Changing a minibinder against a bacterial molybdenum cofactor carrier

An arginine stands out from one helix of the target, a bacterial molybdenum cofactor carrier, beside a patch of aromatic side chains. An 86-residue minibinder is modelled with its third helix lying across this surface. All structures and binding outcomes here come from computation, and none is measured.

Target sequence: MIATIRSGGQSGVDRGALDAARAADIPVAGWCPAGGWAEDHPAPPGLLAEYPELTETPSSGTRQRTGWNVRDSDISLILTAPGGTSPGTDLTVGFARHWQRPHLVLDASAWDRSNMTVVVHDVSEWLRQQGSGLVVNVAGPRASEWAGAYAASYRLVTGILEAGAR

Starting binder: MSKKLSKKEKKRLKKLEKKLKKILNGYIKEVENNNYSAKEIKKVMKKAEKDLEKFVKKHKSKGLPEIEVIMDILMVLLEDKAAEKQ

A model of the two together, with the target as the first chain:
Amino acid sequence: MIATIRSGGQSGVDRGALDAARAADIPVAGWCPAGGWAEDHPAPPGLLAEYPELTETPSSGTRQRTGWNVRDSDISLILTAPGGTSPGTDLTVGFARHWQRPHLVLDASAWDRSNMTVVVHDVSEWLRQQGSGLVVNVAGPRASEWAGAYAASYRLVTGILEAGAR
Amino acid sequence: MSKKLSKKEKKRLKKLEKKLKKILNGYIKEVENNNYSAKEIKKVMKKAEKDLEKFVKKHKSKGLPEIEVIMDILMVLLEDKAAEKQ
Repeated sequence: MIATIRSGGQSGVDRGALDAARAADIPVAGWCPAGGWAEDHPAPPGLLAEYPELTETPSSGTRQRTGWNVRDSDISLILTAPGGTSPGTDLTVGFARHWQRPHLVLDASAWDRSNMTVVVHDVSEWLRQQGSGLVVNVAGPRASEWAGAYAASYRLVTGILEAGAR
Repeated sequence: MSKKLSKKEKKRLKKLEKKLKKILNGYIKEVENNNYSAKEIKKVMKKAEKDLEKFVKKHKSKGLPEIEVIMDILMVLLEDKAAEKQ
């Protein structure tokens, strides 16, 4: 079902997805800003010290890496924080629409132990409809934007990778 | 976090987004339909920036997230076209 998990390596959703994929022995990849900038790794080599699988975009800004991760993926899973969408979420959706990449916008603020099994099931069914051997981009808020972002992403990606292994 | 908008404000924003998307598509098609050098594409990028600034001023839309997203998409796509020609 999933061949690769991609993200930008930023704190929060990006990081949770990469860590979940590694724990499941699924290949990771992604574009990050030149210098490896992440809010918790501001100085070069930045996030690349911990995530050498990622590649720098020519730009040190974040918009190019956001677009290139969408462009170079089959689909994007896009998590939102409490309070709705953010500028980064809107940008990811905009790129997905431009390149006609299938995507889901997922209200991660509504997830809890009582509904997580259903969430994983529904996302996994959608993924099966998209094909096999998917390159999946995972995007969403930074840790500074939502403290639950890392854990939400980690739980989702772990669940869908477990479902795909069955 | 966005403020909640009235139905009238949402309709106005949707019209602005449509106009901006026309600008975006116009510049991308111009670059796609012509065999521009990287230097010529950078001139298109500067022209696009000026047109977007005029649009934002004309429609008092500075800082609106939906408008900024479309502007960011245009600039990334033009940056990509410039890099392909180097």

The arginine is target Arg63. It forms salt bridges with binder Asp72 and Glu79, while binder Met75 and Val76 rest against it. Val76 also touches target Gln64 and Phe95. Along the same binder helix, Val69 meets target Asp90 and Leu91, Ile73 covers target Gly94 and Phe95, Leu77 lies against target His98 and Trp99, and Asp80 hydrogen bonds to target Trp68.

The first design changes Asp72 to Glu, Asp80 to Asn and Ala83 to Leu, all in the binder's third helix, and the predicted affinity moves upward. Glu72 keeps the salt bridge to target Arg63, and Asn80 keeps the hydrogen bond to target Trp68 but no longer packs against it. Leu83 reaches that tryptophan, where alanine had no lasting contact. Binder Glu49, in the second helix, also gains a salt bridge to Arg63. Either new contact could help, though no single change can take the credit. This design becomes the current lead.

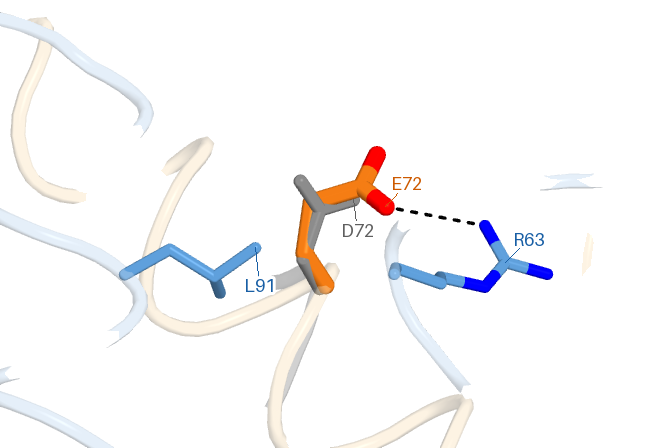
Binder Asp72 to Glu beside target Arg63 and Leu91, with the old side chain in gray, the new one in orange and target residues in blue. Throughout, dashed lines are the polar contacts of just the one model drawn; the text counts only contacts that most of the models share.

The binder bearing Val69 to Asn, Ile73 to Tyr and Leu77 to Lys is predicted to stick much less well than the current lead. The old side chains form a nonpolar stripe over target Leu91, Phe95 and Trp99, and the variant cannot be placed reliably on the target. An amide, a bulky ring and a charge together probably spoil that fit.

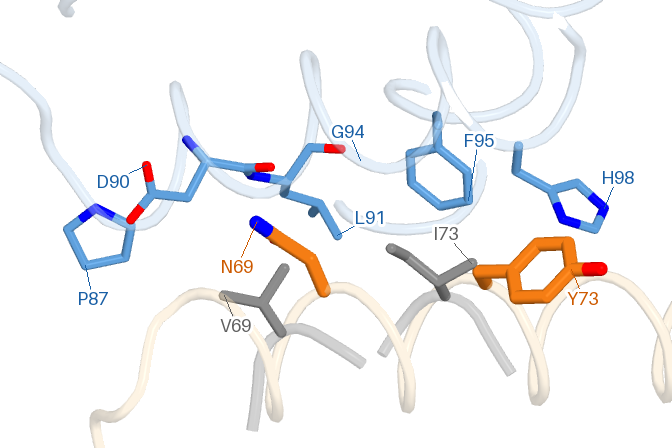
Binder Ile73 to Tyr and Val69 to Asn, overlaid on the earlier pose near target Asp90, Leu91, Gly94 and Phe95.

Next come Val69 to Leu, Ile73 to Met and Val76 to Ser; computed binding is sharply diminished. No trustworthy pose emerges. The first two changes stay nonpolar but alter the shapes facing target Leu91 and Gly94, while serine removes hydrophobic bulk beside target Arg63 and Phe95. Their effects cannot be separated here.

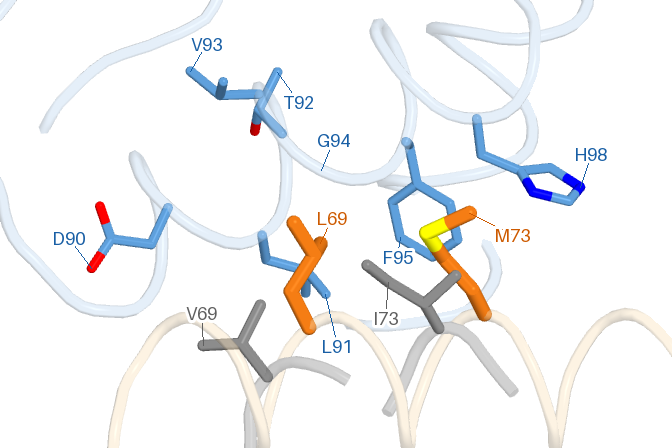
Binder Val69 to Leu and Ile73 to Met, overlaid on the earlier pose near target Asp90, Leu91, Gly94 and Phe95.

With Met75 to Tyr, Leu77 to Asn and Leu83 to Tyr, the expected affinity sinks far below the current lead. These positions had touched target Arg63, the His98 and Trp99 pair, and Trp68, respectively, and the binder's placement is now uncertain. The rings may be too large, or the asparagine too short and polar for its aromatic neighbours.

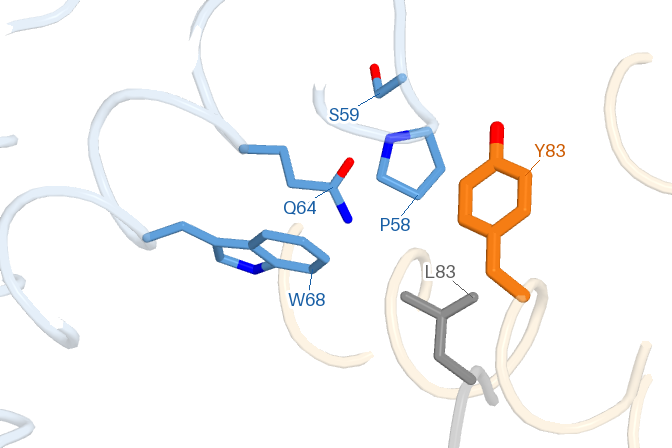
Binder Leu83 to Tyr with target Pro58, Ser59, Gln64 and Trp68.

Under Leu77 to Met alone, the predicted affinity moves steeply downward. Leucine touches both target His98 and Trp99, whereas methionine keeps only His98. A new contact from binder Ile73 to His98 does not make up the difference. The branched leucine seems to fit these two rings better than a flexible chain of similar size.

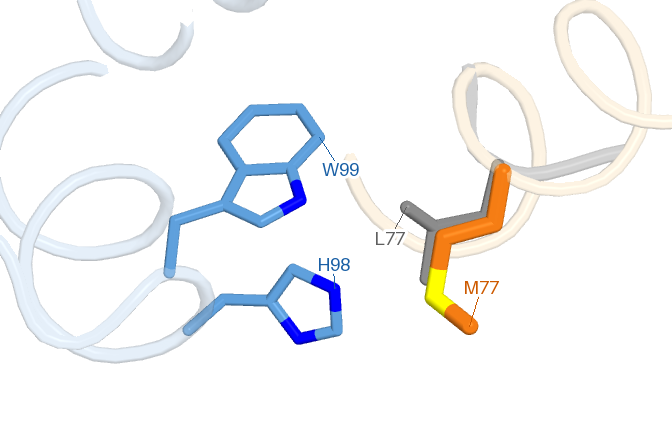
Binder Leu77 to Met with target His98 and Trp99.

The binder bearing Glu49 to Asp is modelled as holding the target far more weakly than the current lead. The charge is the same, but the salt bridge to target Arg63 disappears. Aspartate is one methylene shorter and probably cannot span the gap from the second helix.

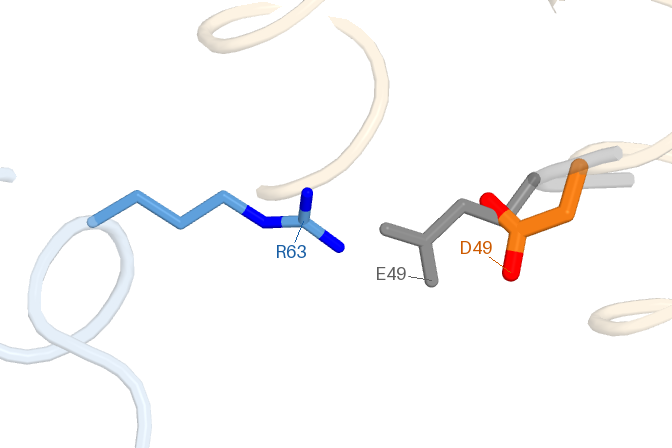
Binder Glu49 to Asp with target Arg63.

The next change is Leu24 to Ala, in the binder's first helix; predicted binding is enhanced. Neither residue makes a lasting contact with the target, so the contacts do not explain the gain. Ala24 joins the three earlier changes in the current lead.

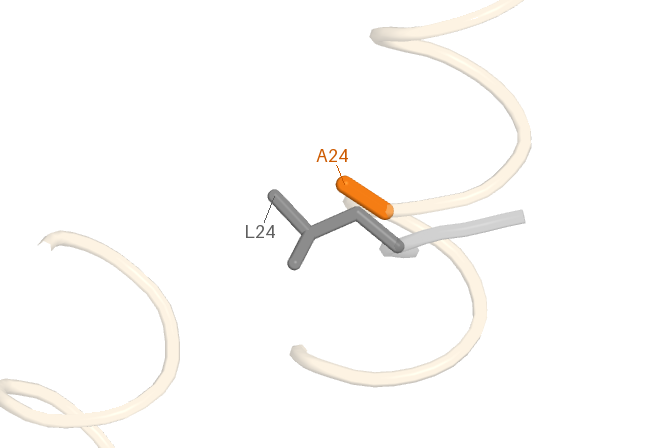
Binder Leu24 to Ala, with no target residue close enough to draw.

For the variant with Met1 to Phe, Lys3 to Arg and Val76 to Gln, the computed affinity falls far below the current lead. Beforehand, Met1 only grazes target Gly83, Gly84 and Thr85, Lys3 has no regular partner, and Val76 sits against target Arg63 and Phe95. The variant has no dependable pose. Its central location makes position 76 a suspect, but this design does not isolate it.

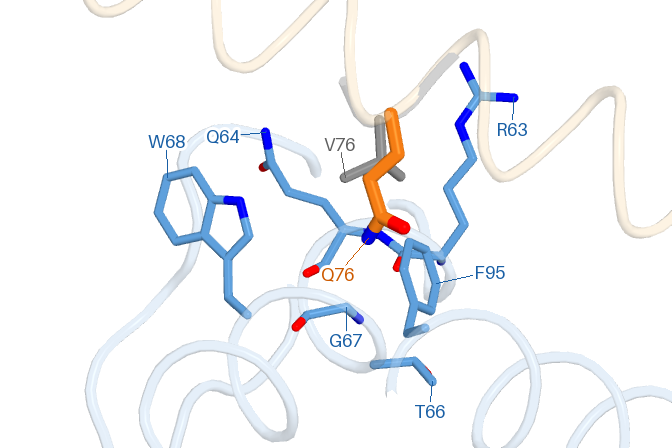
Binder Val76 to Gln, overlaid on the earlier pose near target Arg63, Gln64, Trp68 and Phe95.

Under Ile73 to Met by itself, the modelled affinity moves downward. Methionine still covers target Gly94 and Phe95, and binder Val76 picks up target Gln64, so no lost partner explains the drop. The stiffer, branched isoleucine may sit more snugly in the shallow spot that glycine leaves on the target helix.

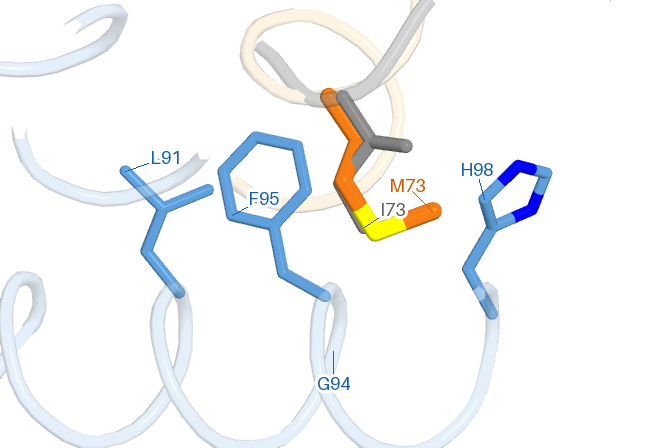
Binder Ile73 to Met with target Leu91, Gly94, Phe95 and His98.

The binder bearing Leu83 to Met is expected to stick much more poorly than the current lead. Leucine at this stage touches target Pro58 as well as Trp68, and methionine touches both too. The contacts leave the loss unexplained, although methionine may pay more to hold its flexible chain still.

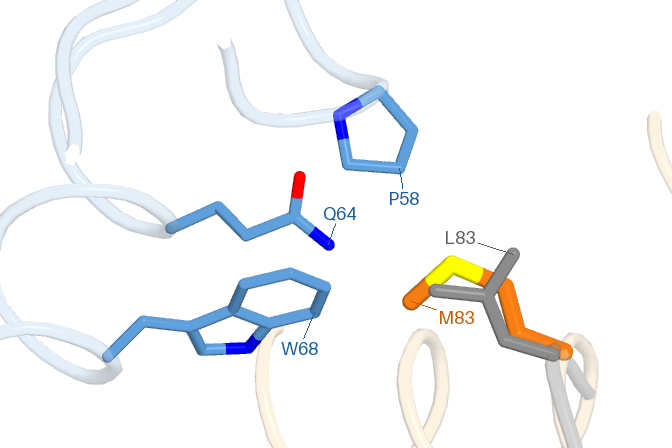
Binder Leu83 to Met with target Pro58, Gln64 and Trp68.

Another design combines Ile73 to Glu, Val76 to Tyr and Leu77 to His; predicted binding is greatly diminished. The aliphatic cluster over target Phe95, His98 and Trp99 gives way to an acid and two rings, and no reliable complex forms in the model. Buried charge and crowding are both plausible causes.

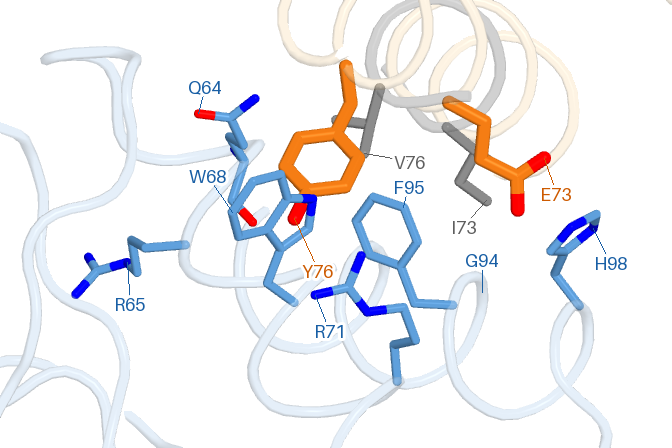
Binder Val76 to Tyr and Ile73 to Glu, overlaid on the earlier pose near target Gln64, Trp68, Gly94 and Phe95.

The predicted affinity of the lone Val76 to Gln variant sinks far below the current lead. Valine fits against target Arg63 and Phe95, while glutamine leaves the binder without a convincing placement. The space probably suits a compact nonpolar group. This change is enough to account for the earlier loss when it came with Phe1 and Arg3.

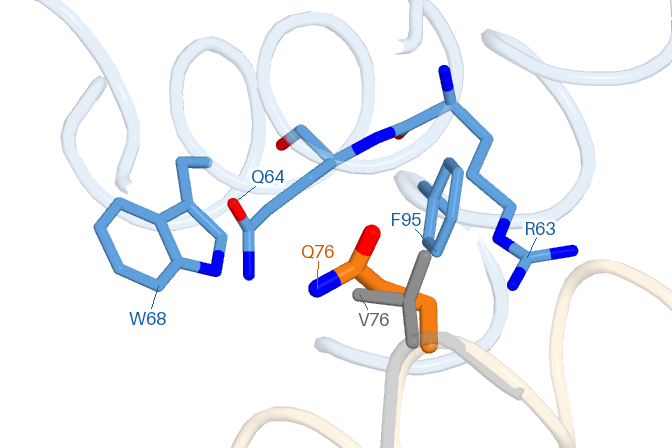
Binder Val76 to Gln, set on the earlier pose beside target Arg63, Gln64, Trp68 and Phe95.

Under Lys29 to Glu, the computed affinity hardly moves. This first-helix position has no persistent target contact with either charge, which may be why the reversal is tolerated. The current lead keeps Lys29.

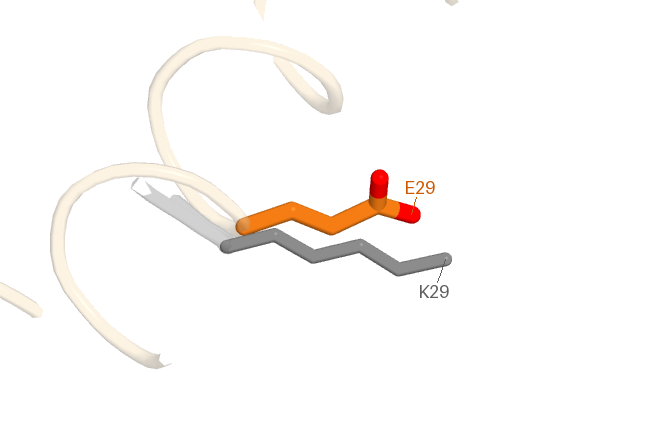
Binder Lys29 to Glu, with no target residue near enough to show.

The binder bearing Met75 to Asp is predicted to stick far less well than the current lead. Methionine lies against target Arg63, and with aspartate the pose becomes uncertain. Another acid might seem a good match for arginine, but binder Glu49, Glu72 and Glu79 already surround it. The change probably trades useful packing for repulsion among negative charges.

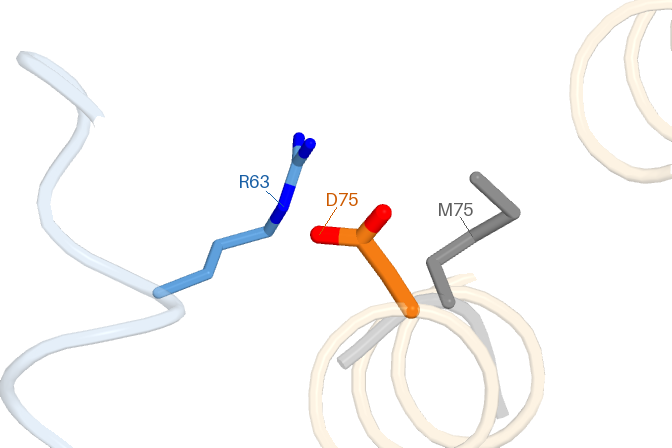
Binder Met75 to Asp with target Arg63.

The next design changes Met1 to Thr; modelled binding is roughly preserved. A glancing contact with the target loop from Gly83 to Thr85 becomes a backbone hydrogen bond to Thr85. Such a bond at an exposed chain end may do little more than replace one to water. Met1 stays.

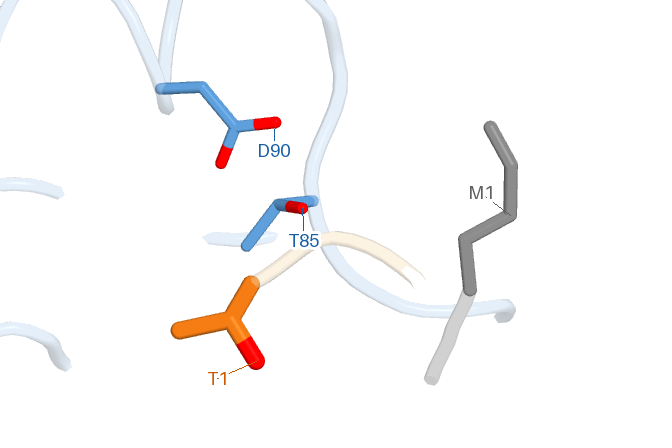
Binder Met1 to Thr near target Thr85 and Asp90, with the old binder overlaid on the new pose.

The Glu79 to Trp variant's expected affinity drops far below the current lead. Tryptophan reaches target Pro58 but gives up the salt bridge to target Arg63. Binder Glu53 now pairs with that arginine, and binder Val76 touches target Gln64, yet these contacts do not compensate. Where an acid sits around Arg63 appears to matter.

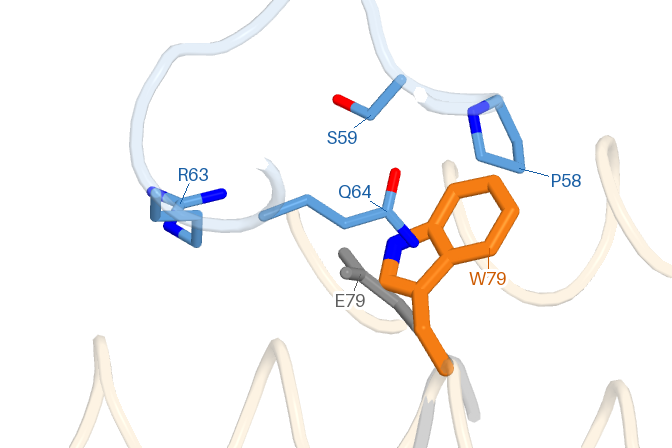
Binder Glu79 to Trp with target Pro58, Ser59, Arg63 and Gln64.

Under Lys3 to Arg alone, the predicted affinity moves upward. Neither side chain holds a contact with the target, but neighbouring binder Ser2 now rests on target Thr85 and makes a backbone hydrogen bond to target Asp90. The benefit is probably indirect, through the placement of the N-terminal loop, and it was not visible when this change came with Phe1 and Gln76. Arg3 is carried forward.

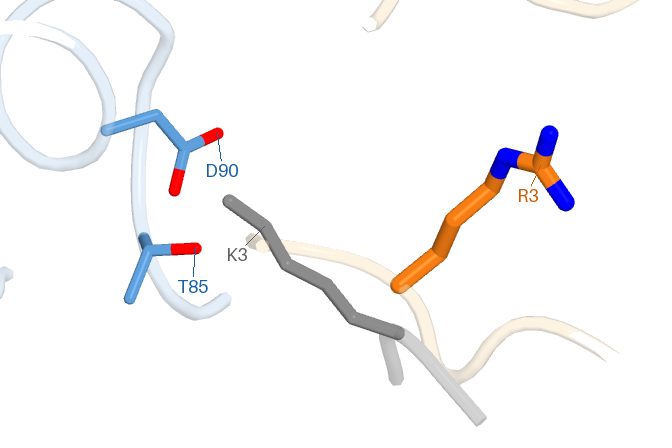
Binder Lys3 to Arg with target Thr85 and Asp90.

This design is the best overall and is predicted to bind far better than the start. It carries Lys3 to Arg, Leu24 to Ala, Asp72 to Glu, Asp80 to Asn and Ala83 to Leu, and its interface is modelled with confidence.

Final binder: MSRKLSKKEKKRLKKLEKKLKKIANGYIKEVENNNYSAKEIKKVMKKAEKDLEKFVKKHKSKGLPEIEVIMEILMVLLENKALEKQ

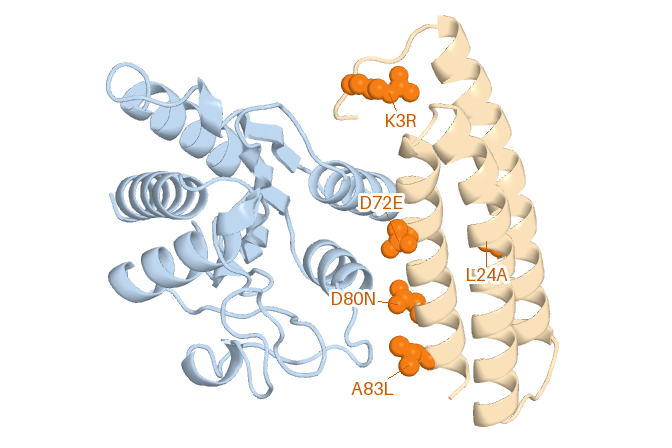
The final complex, with the target in pale blue, the binder in pale orange and the side chains that differ from the start as orange spheres.

The predictions favor a binder that surrounds target Arg63 with glutamates at positions 49, 72 and 79 and lays Met75 against it. Beside this they favor branched aliphatic side chains: binder Val69 on target Asp90 and Leu91, Ile73 on Leu91, Gly94 and Phe95, Val76 on Arg63 and Phe95, Leu77 on His98 and Trp99, and Leu83 on Pro58 and Trp68. Hydrogen bonds secure the edges, from binder Asn80 to target Trp68 and, through backbone atoms, from binder Ser2 to target Thr85 and Asp90. Binder positions 69, 72 and 80 never change alone, so their preferences are less certain, while Arg3 and Ala24 help without steady contacts of their own.

The predictions disfavor shortening the acid at binder position 49, adding one at 75, replacing the one at 79 with a large ring, or putting a longer polar side chain at 76. They also disfavor methionine at 73, 77 and 83, which suggests that this surface needs the proper shape as well as hydrophobicity.